Reading a minibinder's interface, step by step

The target is a putative pre-16S rRNA nuclease from Tissierellia.

Target sequence: MTNRILSMDIGESSVGLAVSDPTGTFAIPIGTIKRGSKKEDSDKIKKIMEERNVDTLVAGMPLDMEGNRSKQASIVMTFVKFLYKETGIKTEFVDERYTTKMANDTLKFLNVKRGKQKGAEDALAASYILEIYLKKHNS

Starting binder sequence: SKEIIKAIKEIFKEVQMLYGVAKILGKSDKTIEKGIENLLDTFKEYKDIVKKVKKKVVKILSSDDFDEEFLELYNEFIKEYQ

Structure prediction before any mutation:
Amino acid sequence: MTNRILSMDIGESSVGLAVSDPTGTFAIPIGTIKRGSKKEDSDKIKKIMEERNVDTLVAGMPLDMEGNRSKQASIVMTFVKFLYKETGIKTEFVDERYTTKMANDTLKFLNVKRGKQKGAEDALAASYILEIYLKKHNS
Amino acid sequence: SKEIIKAIKEIFKEVQMLYGVAKILGKSDKTIEKGIENLLDTFKEYKDIVKKVKKKVVKILSSDDFDEEFLELYNEFIKEYQ
């Protein structure tokens, strides 16, 4: 039984979440959490990791078009550093420059207007982050 | 062929993501089926495969074990077209 991978789309107010299936074939969007204190956020992530048998953490790194860290990167780094202190698991990063567009394209098939369902957009963005990670490790 | 396998992989990955978010949004099985149909219509090649995928996925939409059944279905398609 292979342990699962949890991917995170980390924002100021919410974290989009996706998990791999046990074989690492599919990225499954699972929802969002609303952010509170660092401890509250990490406890929610730890609970999901326990419930879903997660041993690997992945997050998107918000980059600008030139590949440099965007101004949102400090939000991501602060979150991930605290989560490492709480879990002992170092978060791996994926370039997320296009995942918001991919998420919005998918929502069109359900007639969800761009920007109308922020939680669904964030969960899908996390699943595309996970898909990028899985493609790198499918060999 | 390798091109058919790549198409099957892309089709199933997109369907899984669409299904997952539709369940988060609380969409009905009918809405999910229509969304899958619209998604599959974007794959302009391999129409027979697309028809088979739609028929098989629709049968399992109401299952409490969708993710497990979907993975099994994926593996069957990969095995058939290898």

Every structure and outcome here is computed, and none is measured in an assay.

1. In the binder, Met17 lies against the target's Ser127, Tyr128 and Glu131, Lys27 grazes Leu110, Leu39 meets Phe109, and Leu71 covers Thr25 and Phe26. What does M17I/K27V/L39W/L71F do? Result: it is predicted to impair binding greatly. Ile17 and Trp39 keep the same partners, Val27 has none, and Phe71 trades Thr25 for Thr23. The binder's Lys13 also loses its salt bridge to the target's Glu131, perhaps because the bulkier rings shift the fit.

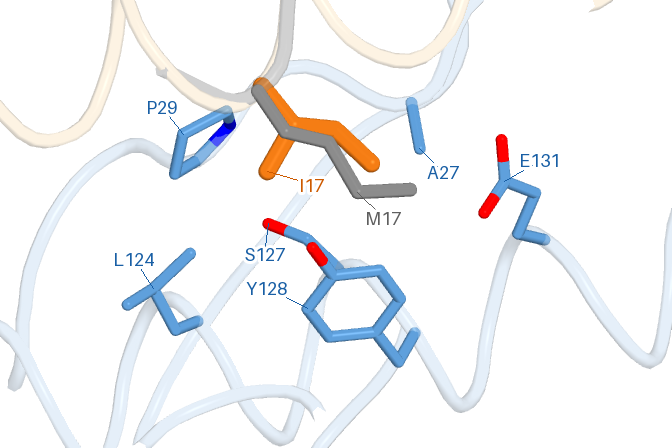
M17I near the target's Ser127, Tyr128 and Glu131, with the old side chain gray, the new one orange and target residues blue. Throughout, dashed lines are the polar contacts of just the one model drawn; only those that persist from model to model count as bonds in the text.

2. Leu25, in the binder's first helix, touches the target's Gln117 and Ala120, while Leu39 in the second helix touches Phe109. How does L25Y/L39K fare? Result: computed binding goes down. Tyr25 adds Val112 and a hydrogen bond to the Gln117 backbone, and Lys39 stays on Phe109. The contacts do not explain the loss.

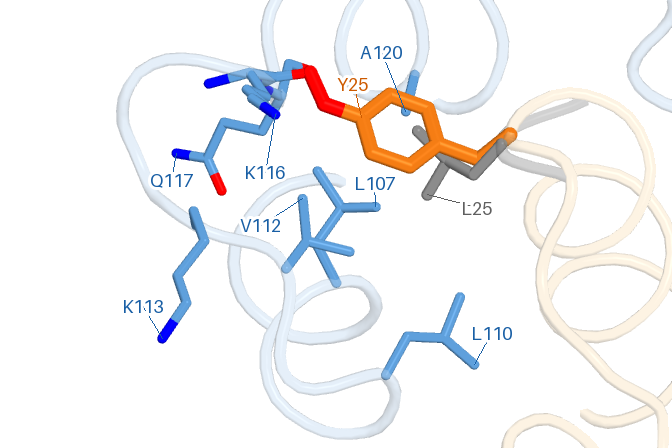
L25Y beside the target's Val112, Gln117 and Ala120.

3. The binder's Lys13 touches the target's Phe26 and pairs with Glu131. Gln16 meets Phe26 and Ile28, Met17 meets Ser127, Tyr128 and Glu131, and Tyr74 meets Thr25 and Phe26. What follows from K13S/Q16H/M17I/Y74K? Result: computed binding falls sharply. Ser13 hardly reaches its partners, His16 loses Ile28, and the binder's Phe12 leaves Phe26. Poorer cover around that exposed ring may be the cost.

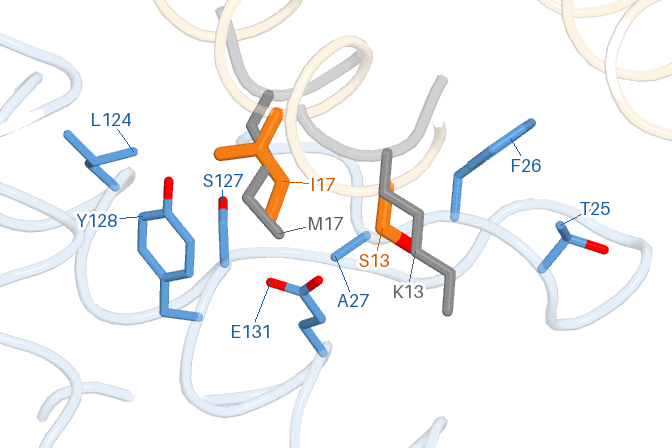
M17I and K13S with the target's Phe26, Tyr128 and Glu131.

4. The binder's Lys13 forms its salt bridge with the target's Glu131, and Thr42 rests on Phe109. Does the conservative K13R/T42S matter? Result: it is predicted to impair binding. Ser42 keeps its contact, but Arg13 loses the salt bridge and approaches the target's Lys135, where like charges may repel.

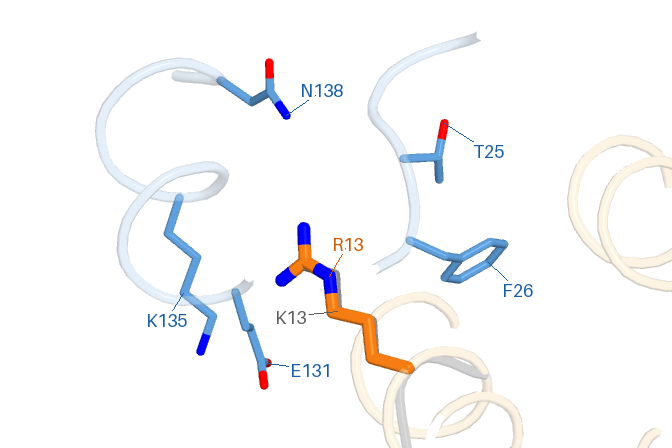
K13R near the target's Glu131 and Lys135.

5. Binder Ile24 lies across the target strand at Pro29, Ile30 and Gly31. Thr31 skims Leu110, Lys13 meets Phe26 and Glu131, and Leu71 covers Thr25 and Phe26. What about K13S/I24M/T31I/L71A? Result: computed binding drops a long way. Ser13 hydrogen-bonds to Glu131 and Met24 adds Ala123, but little Ala71 abandons Thr25 and Phe26, a plausible source of the loss.

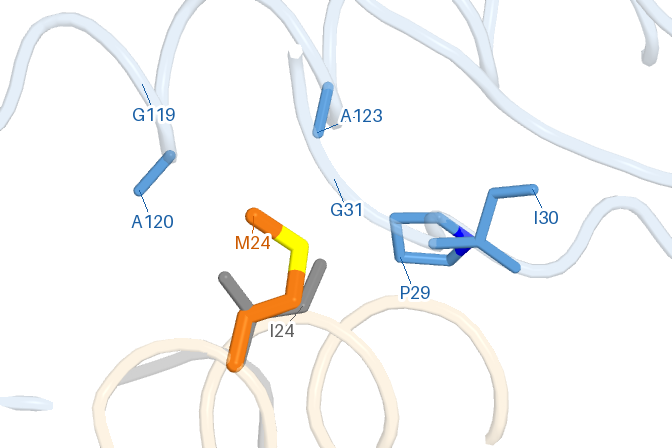
I24M over the target's Pro29, Ile30, Gly31 and Ala123.

6. Binder Gly20 and Asp67 only brush the target's Pro29 and Ile28, respectively, while Leu39 meets Phe109 and Leu71 meets Thr25 and Phe26. Where does G20A/L39I/D67S/L71Q lead? Result: computed binding goes down. Ala20 settles on Pro29, but Ser67 has no lasting partner, Gln71 keeps only Phe26, and the binder's Ile24 loses Gly31. Polar glutamine may cover this loop less well than leucine.

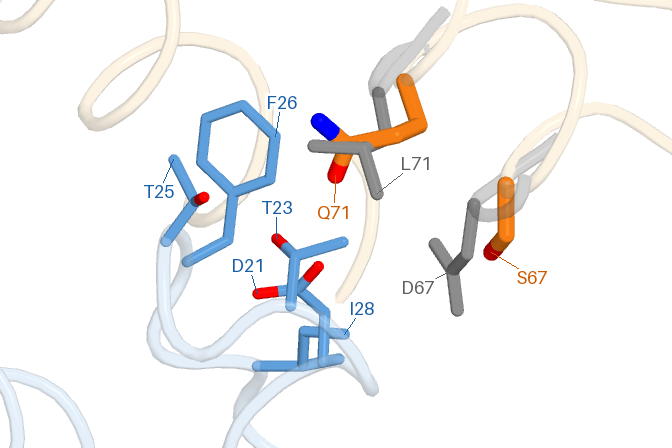
L71Q and D67S near the target's Thr25, Phe26 and Ile28.

7. Binder Gly35 lies just within reach of the target's Phe109 and Leu110, and Lys13 meets Phe26 and Glu131. What does K13N/G35R bring? Result: it is predicted to impair binding severely. Asn13 hydrogen-bonds to Glu131 and Arg35 presses on Leu110, while the binder's Leu18 loses Thr106 and Val21 loses Leu107 and Ala120. The long arginine may nudge the first helix out of place.

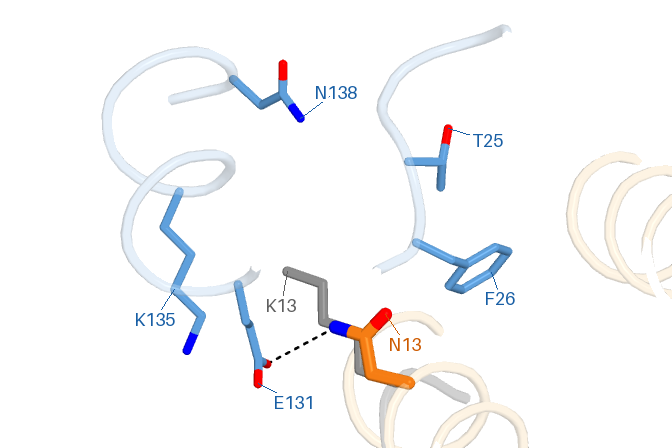
K13N between the target's Phe26 and Glu131.

8. Binder Lys13 and Phe70 both touch the target's Phe26, with the lysine also bridging to Glu131. How does K13S/F70H compare? Result: it is predicted to improve binding, and this becomes the best design so far. Both new residues keep Phe26, and Ser13 hydrogen-bonds to Glu131. The binder's Lys9 now reaches Thr25 and Phe26, bonding to the Thr25 backbone, which may account for the gain. The salt bridge appears dispensable, though neither replacement can be credited alone.

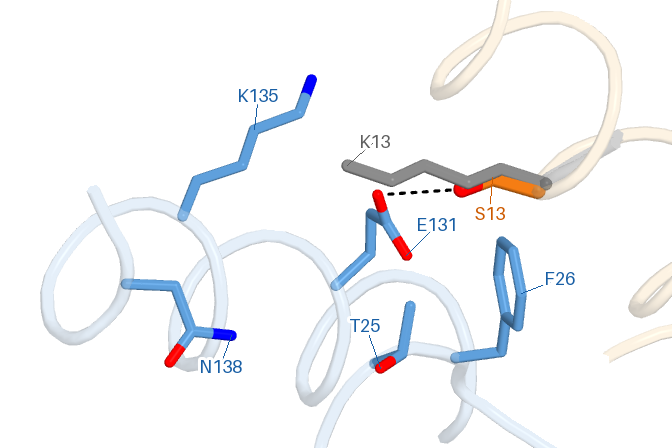
K13S with the target's Thr25, Phe26 and Glu131.

9. With K13S/F70H carried forward, binder Met17 touches the target's Ser127 and Tyr128, and Glu10 has no regular partner. What does E10D/M17I change? Result: computed binding stays about level, and the pair is not kept. Ile17 adds Glu131 and Asp10 grazes Lys135, but the binder's Lys9 loses its backbone hydrogen bond. Gains and losses may cancel.

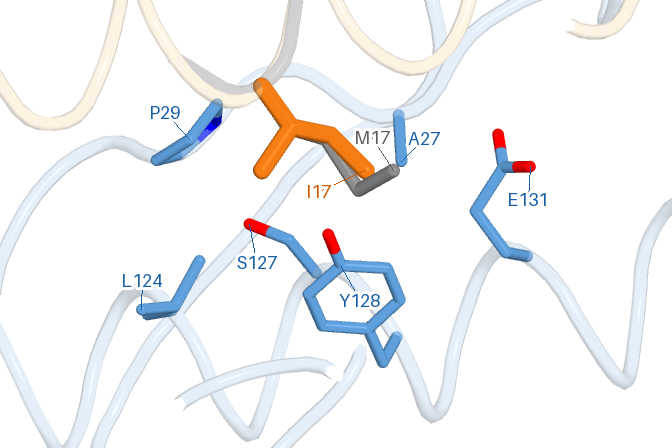
M17I against the target's Ser127, Tyr128 and Glu131.

10. Binder Glu14 hydrogen-bonds to the target's Tyr128, and Val21 nestles among Leu107, Ala120 and Leu124. Leu25 meets Gln117 and Ala120, and Leu71 meets Asp21, Thr25 and Phe26. What happens with E14I/V21Y/L25K/L71V? Result: computed binding plunges, and the binder cannot be placed reliably. Isoleucine cannot make the hydrogen bond, and tyrosine may be too large for the space at position 21.

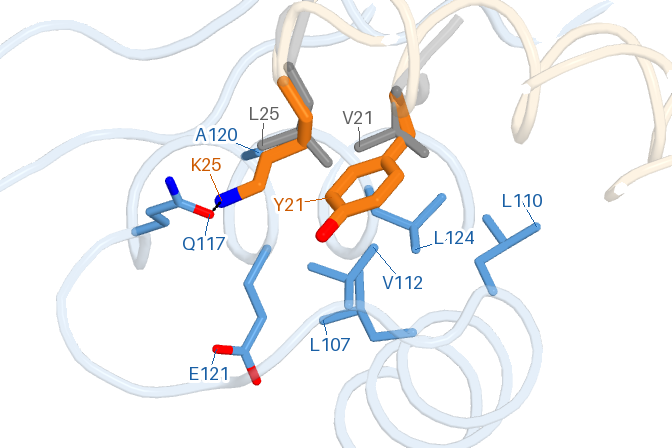
V21Y and L25K near the target's Leu107, Gln117, Ala120 and Leu124.

11. Binder Phe12 touches the target's Phe26, Met17 touches Ser127 and Tyr128, Val21 meets Leu107, Ala120 and Leu124, and Lys27 skirts Leu110 and Val112. What comes of F12M/M17I/V21G/K27L? Result: computed binding goes up, making this the best design so far. Met12 keeps Phe26, Ile17 adds Leu124 and Glu131, and Leu27 rests on Leu110. Gly21 makes little contact, yet the binder's Ile24 gains Ala120 and Leu25 gains Val112. Removing a side chain may let the helix sit closer, though the four replacements share the credit.

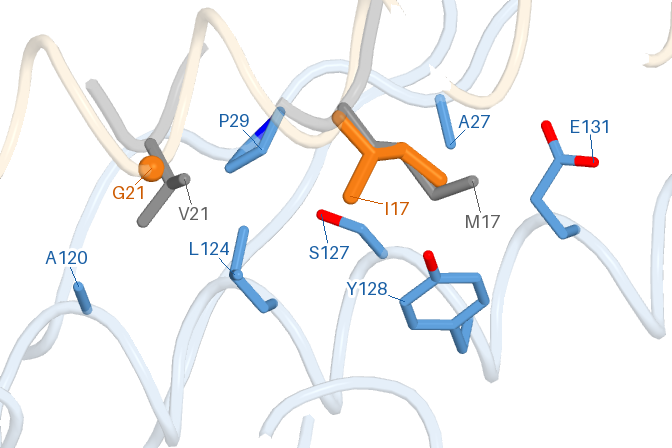
M17I and V21G facing the target's Ala120, Leu124 and Tyr128.

12. With those four kept, binder Ile24 spans the target's Pro29, Ile30, Gly31 and Ala120. Ser13 touches Phe26, Glu14 bonds to Tyr128, and Leu27 meets Leu110. How does S13A/E14D/I24R/L27I do? Result: it is predicted to impair binding greatly, leaving no dependable model of the complex. Arginine probably suits the nonpolar site at 24 poorly, and the shorter aspartate may miss Tyr128.

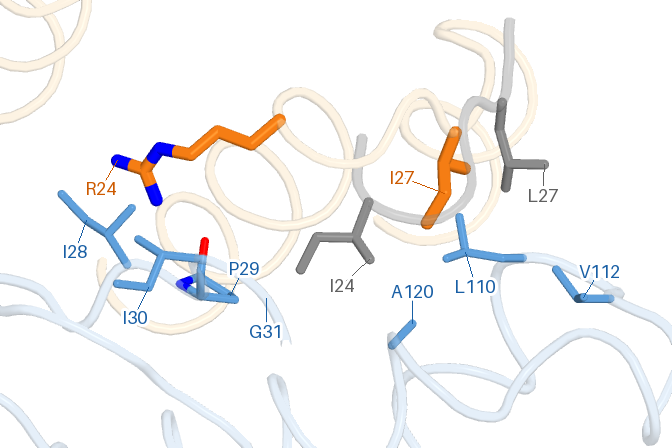
I24R and L27I superimposed on the earlier design, near the target's Pro29, Ile30 and Leu110.

13. Binder Leu25 touches the target's Val112, Gln117 and Ala120, Leu27 meets Leu110, Thr42 meets Phe109, and Leu71 covers Asp21, Thr25 and Phe26. What is the effect of L25F/L27V/T42E/L71A? Result: computed binding declines. Phe25 exchanges Ala120 for Lys116, Val27 loses its hold, and Ala71 scarcely reaches the target. Trimming two leucines probably sacrifices useful nonpolar contact.

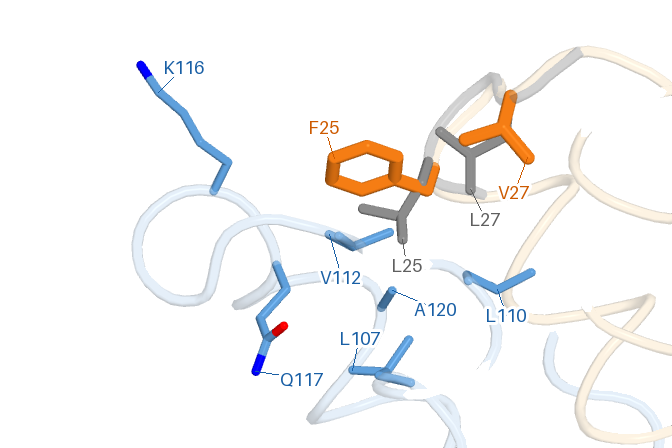
L25F and L27V beside the target's Leu110, Val112 and Lys116.

14. Binder Ile17 lies along the target's Leu124, Ser127, Tyr128 and Glu131, and Ile24 covers Pro29 through Gly31 plus Ala120. Leu39 meets Phe109, and Leu71 meets Asp21, Thr25 and Phe26. What about I17S/I24V/L39Q/L71V? Result: computed binding falls steeply, and the binder's placement becomes uncertain. Each replacement is smaller or more polar, so several hydrophobic contacts probably weaken together.

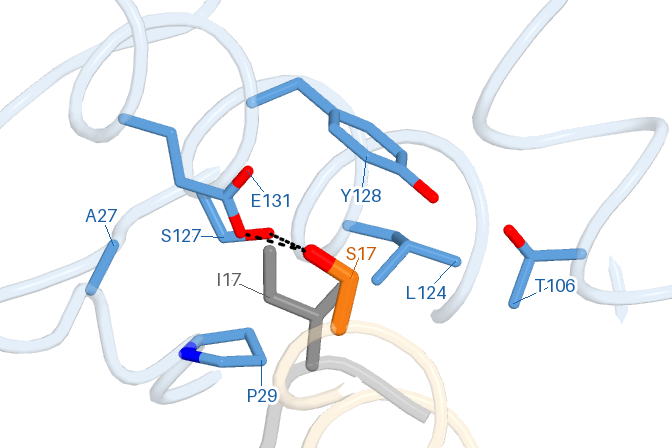
I17S near the target's Leu124, Ser127 and Tyr128.

15. Binder Gly21 lightly touches the target's Pro29, Ala120 and Leu124, while Tyr74 lies against Thr25 and Phe26. What does G21K/Y74I do? Result: a large loss of binding is predicted, with no trustworthy arrangement of the two chains. Lysine may crowd position 21, as tyrosine may have in step 10, but losing the ring at 74 could also matter.

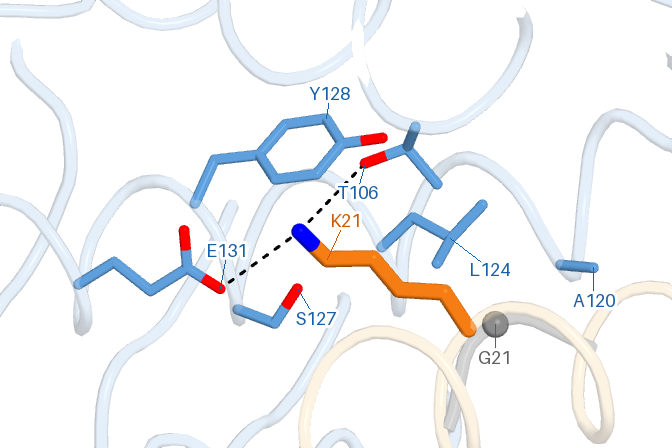
G21K near the target's Ala120 and Leu124.

16. Binder Leu25 contacts the target's Val112, Gln117 and Ala120, and Leu27 in the following loop contacts Leu110. How does L25S/L27I fare? Result: computed binding is essentially unchanged, and the best design so far stands. Ser25 hydrogen-bonds to Gln117, while Ile27 touches both Leu110 and Val112. Together they may make up for the missing leucine.

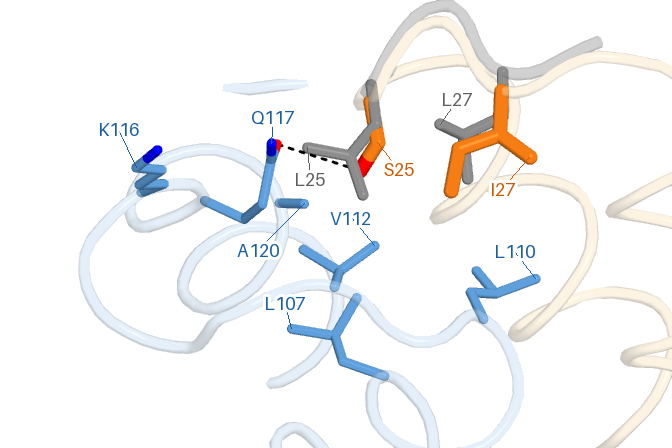
L25S and L27I with the target's Leu110, Val112 and Gln117.

17. Binder Met12 meets the target's Phe26, Gly20 skims Pro29, Leu27 meets Leu110, and Asp67 meets Ile28. Where does M12E/G20M/L27F/D67N lead? Result: computed binding goes far down, and no convincing complex emerges. A charge beside Phe26 or extra bulk against Pro29 could be responsible.

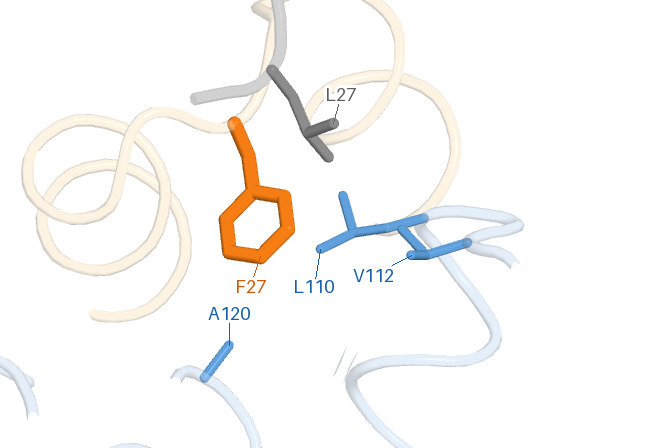
L27F superimposed on the earlier design, near the target's Leu110 and Val112.

18. Binder Ile24 covers the target's Pro29 through Gly31 and Ala120, and Leu25 meets Val112, Gln117 and Ala120. Leu39 touches Phe109, and Leu71 touches Asp21, Thr25 and Phe26. What follows from I24Q/L25F/L39V/L71E? Result: it is predicted to impair binding markedly. Phe25 gains Leu107, but Gln24 loses Pro29 and Ala120. Glu71 gives up the leucine's contacts and sits near the target's Asp21, which probably repels it.

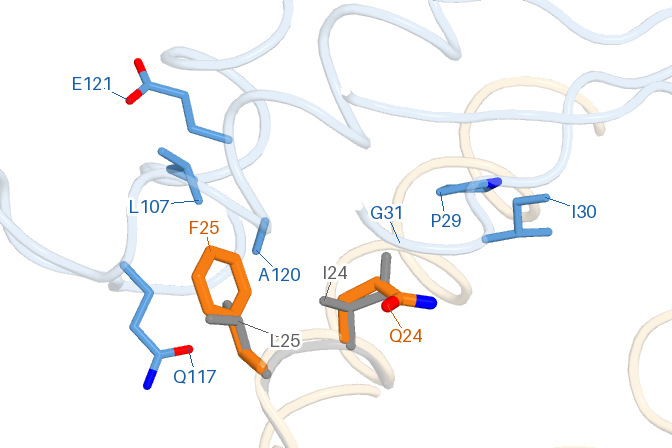
L25F and I24Q near the target's Pro29, Leu107 and Ala120.

19. Binder Gly20 brushes the target's Pro29, Asn38 meets Phe109, Asp67 meets Ile28, and Leu71 covers Asp21, Thr25 and Phe26. What does G20V/N38H/D67E/L71I bring? Result: computed binding drops sharply, although Glu67 forms a salt bridge with the target's Arg4. His38 loosens from Phe109 and Ile71 keeps only Asp21. Val20 presses on Pro29 while the binder's Ile24 leaves that strand, suggesting that the valine props the helix away.

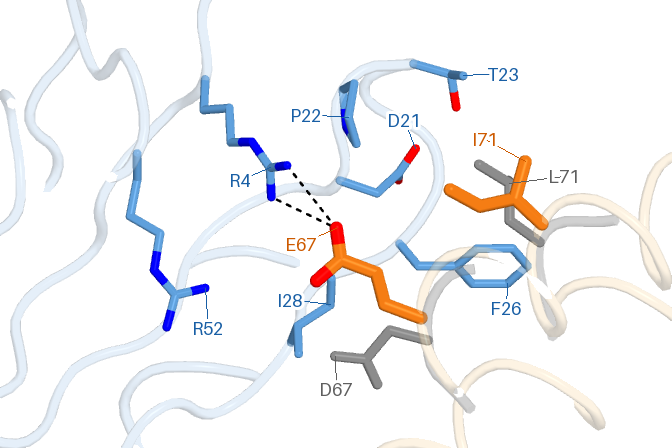
L71I and D67E near the target's Arg4, Asp21 and Ile28.

The best design overall comes from step 11. It carries F12M/K13S/M17I/V21G/K27L/F70H and is predicted to bind far better than the start, with a confidently modelled interface.

Final binder sequence: SKEIIKAIKEIMSEVQILYGGAKILGLSDKTIEKGIENLLDTFKEYKDIVKKVKKKVVKILSSDDFDEEHLELYNEFIKEYQ

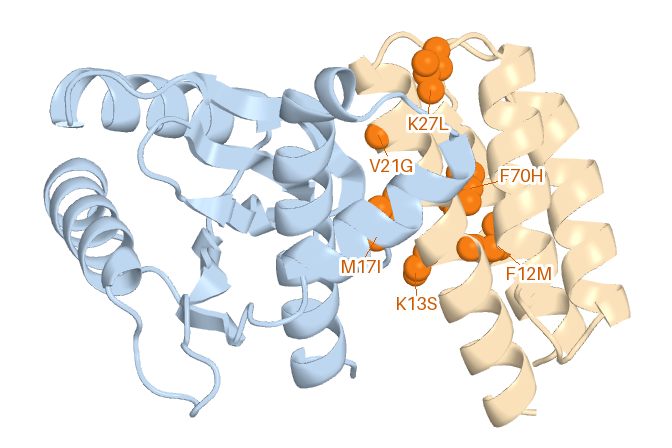
The final complex, with the target pale blue, the binder pale orange and side chains that differ from the start as orange spheres.

The predictions favor a binder whose first helix lies close against the target. That means hydrophobic side chains at binder positions 17, 18 and 24, facing the target's Leu124 and Tyr128, Thr106 and Leu110, and Pro29 through Gly31, respectively. They also favor glycine at 20 and 21, and Glu14 hydrogen-bonded to the target's Tyr128. Leucine or isoleucine at binder position 27 covers the target's Leu110, and with isoleucine there, position 25 tolerates serine.

The target's Phe26 is best surrounded, here by the binder's Met12, Ser13, His70, Leu71 and Tyr74, while Phe109 is covered by Asn38, Leu39 and Thr42. Every variant that replaces Leu71 or Leu39 does worse in the predictions, though always alongside other replacements. With the same caution, they argue against bulk at binder positions 20, 21 and 35, polar residues at 17 and 24, and like charges beside the target's Asp21 or Lys135.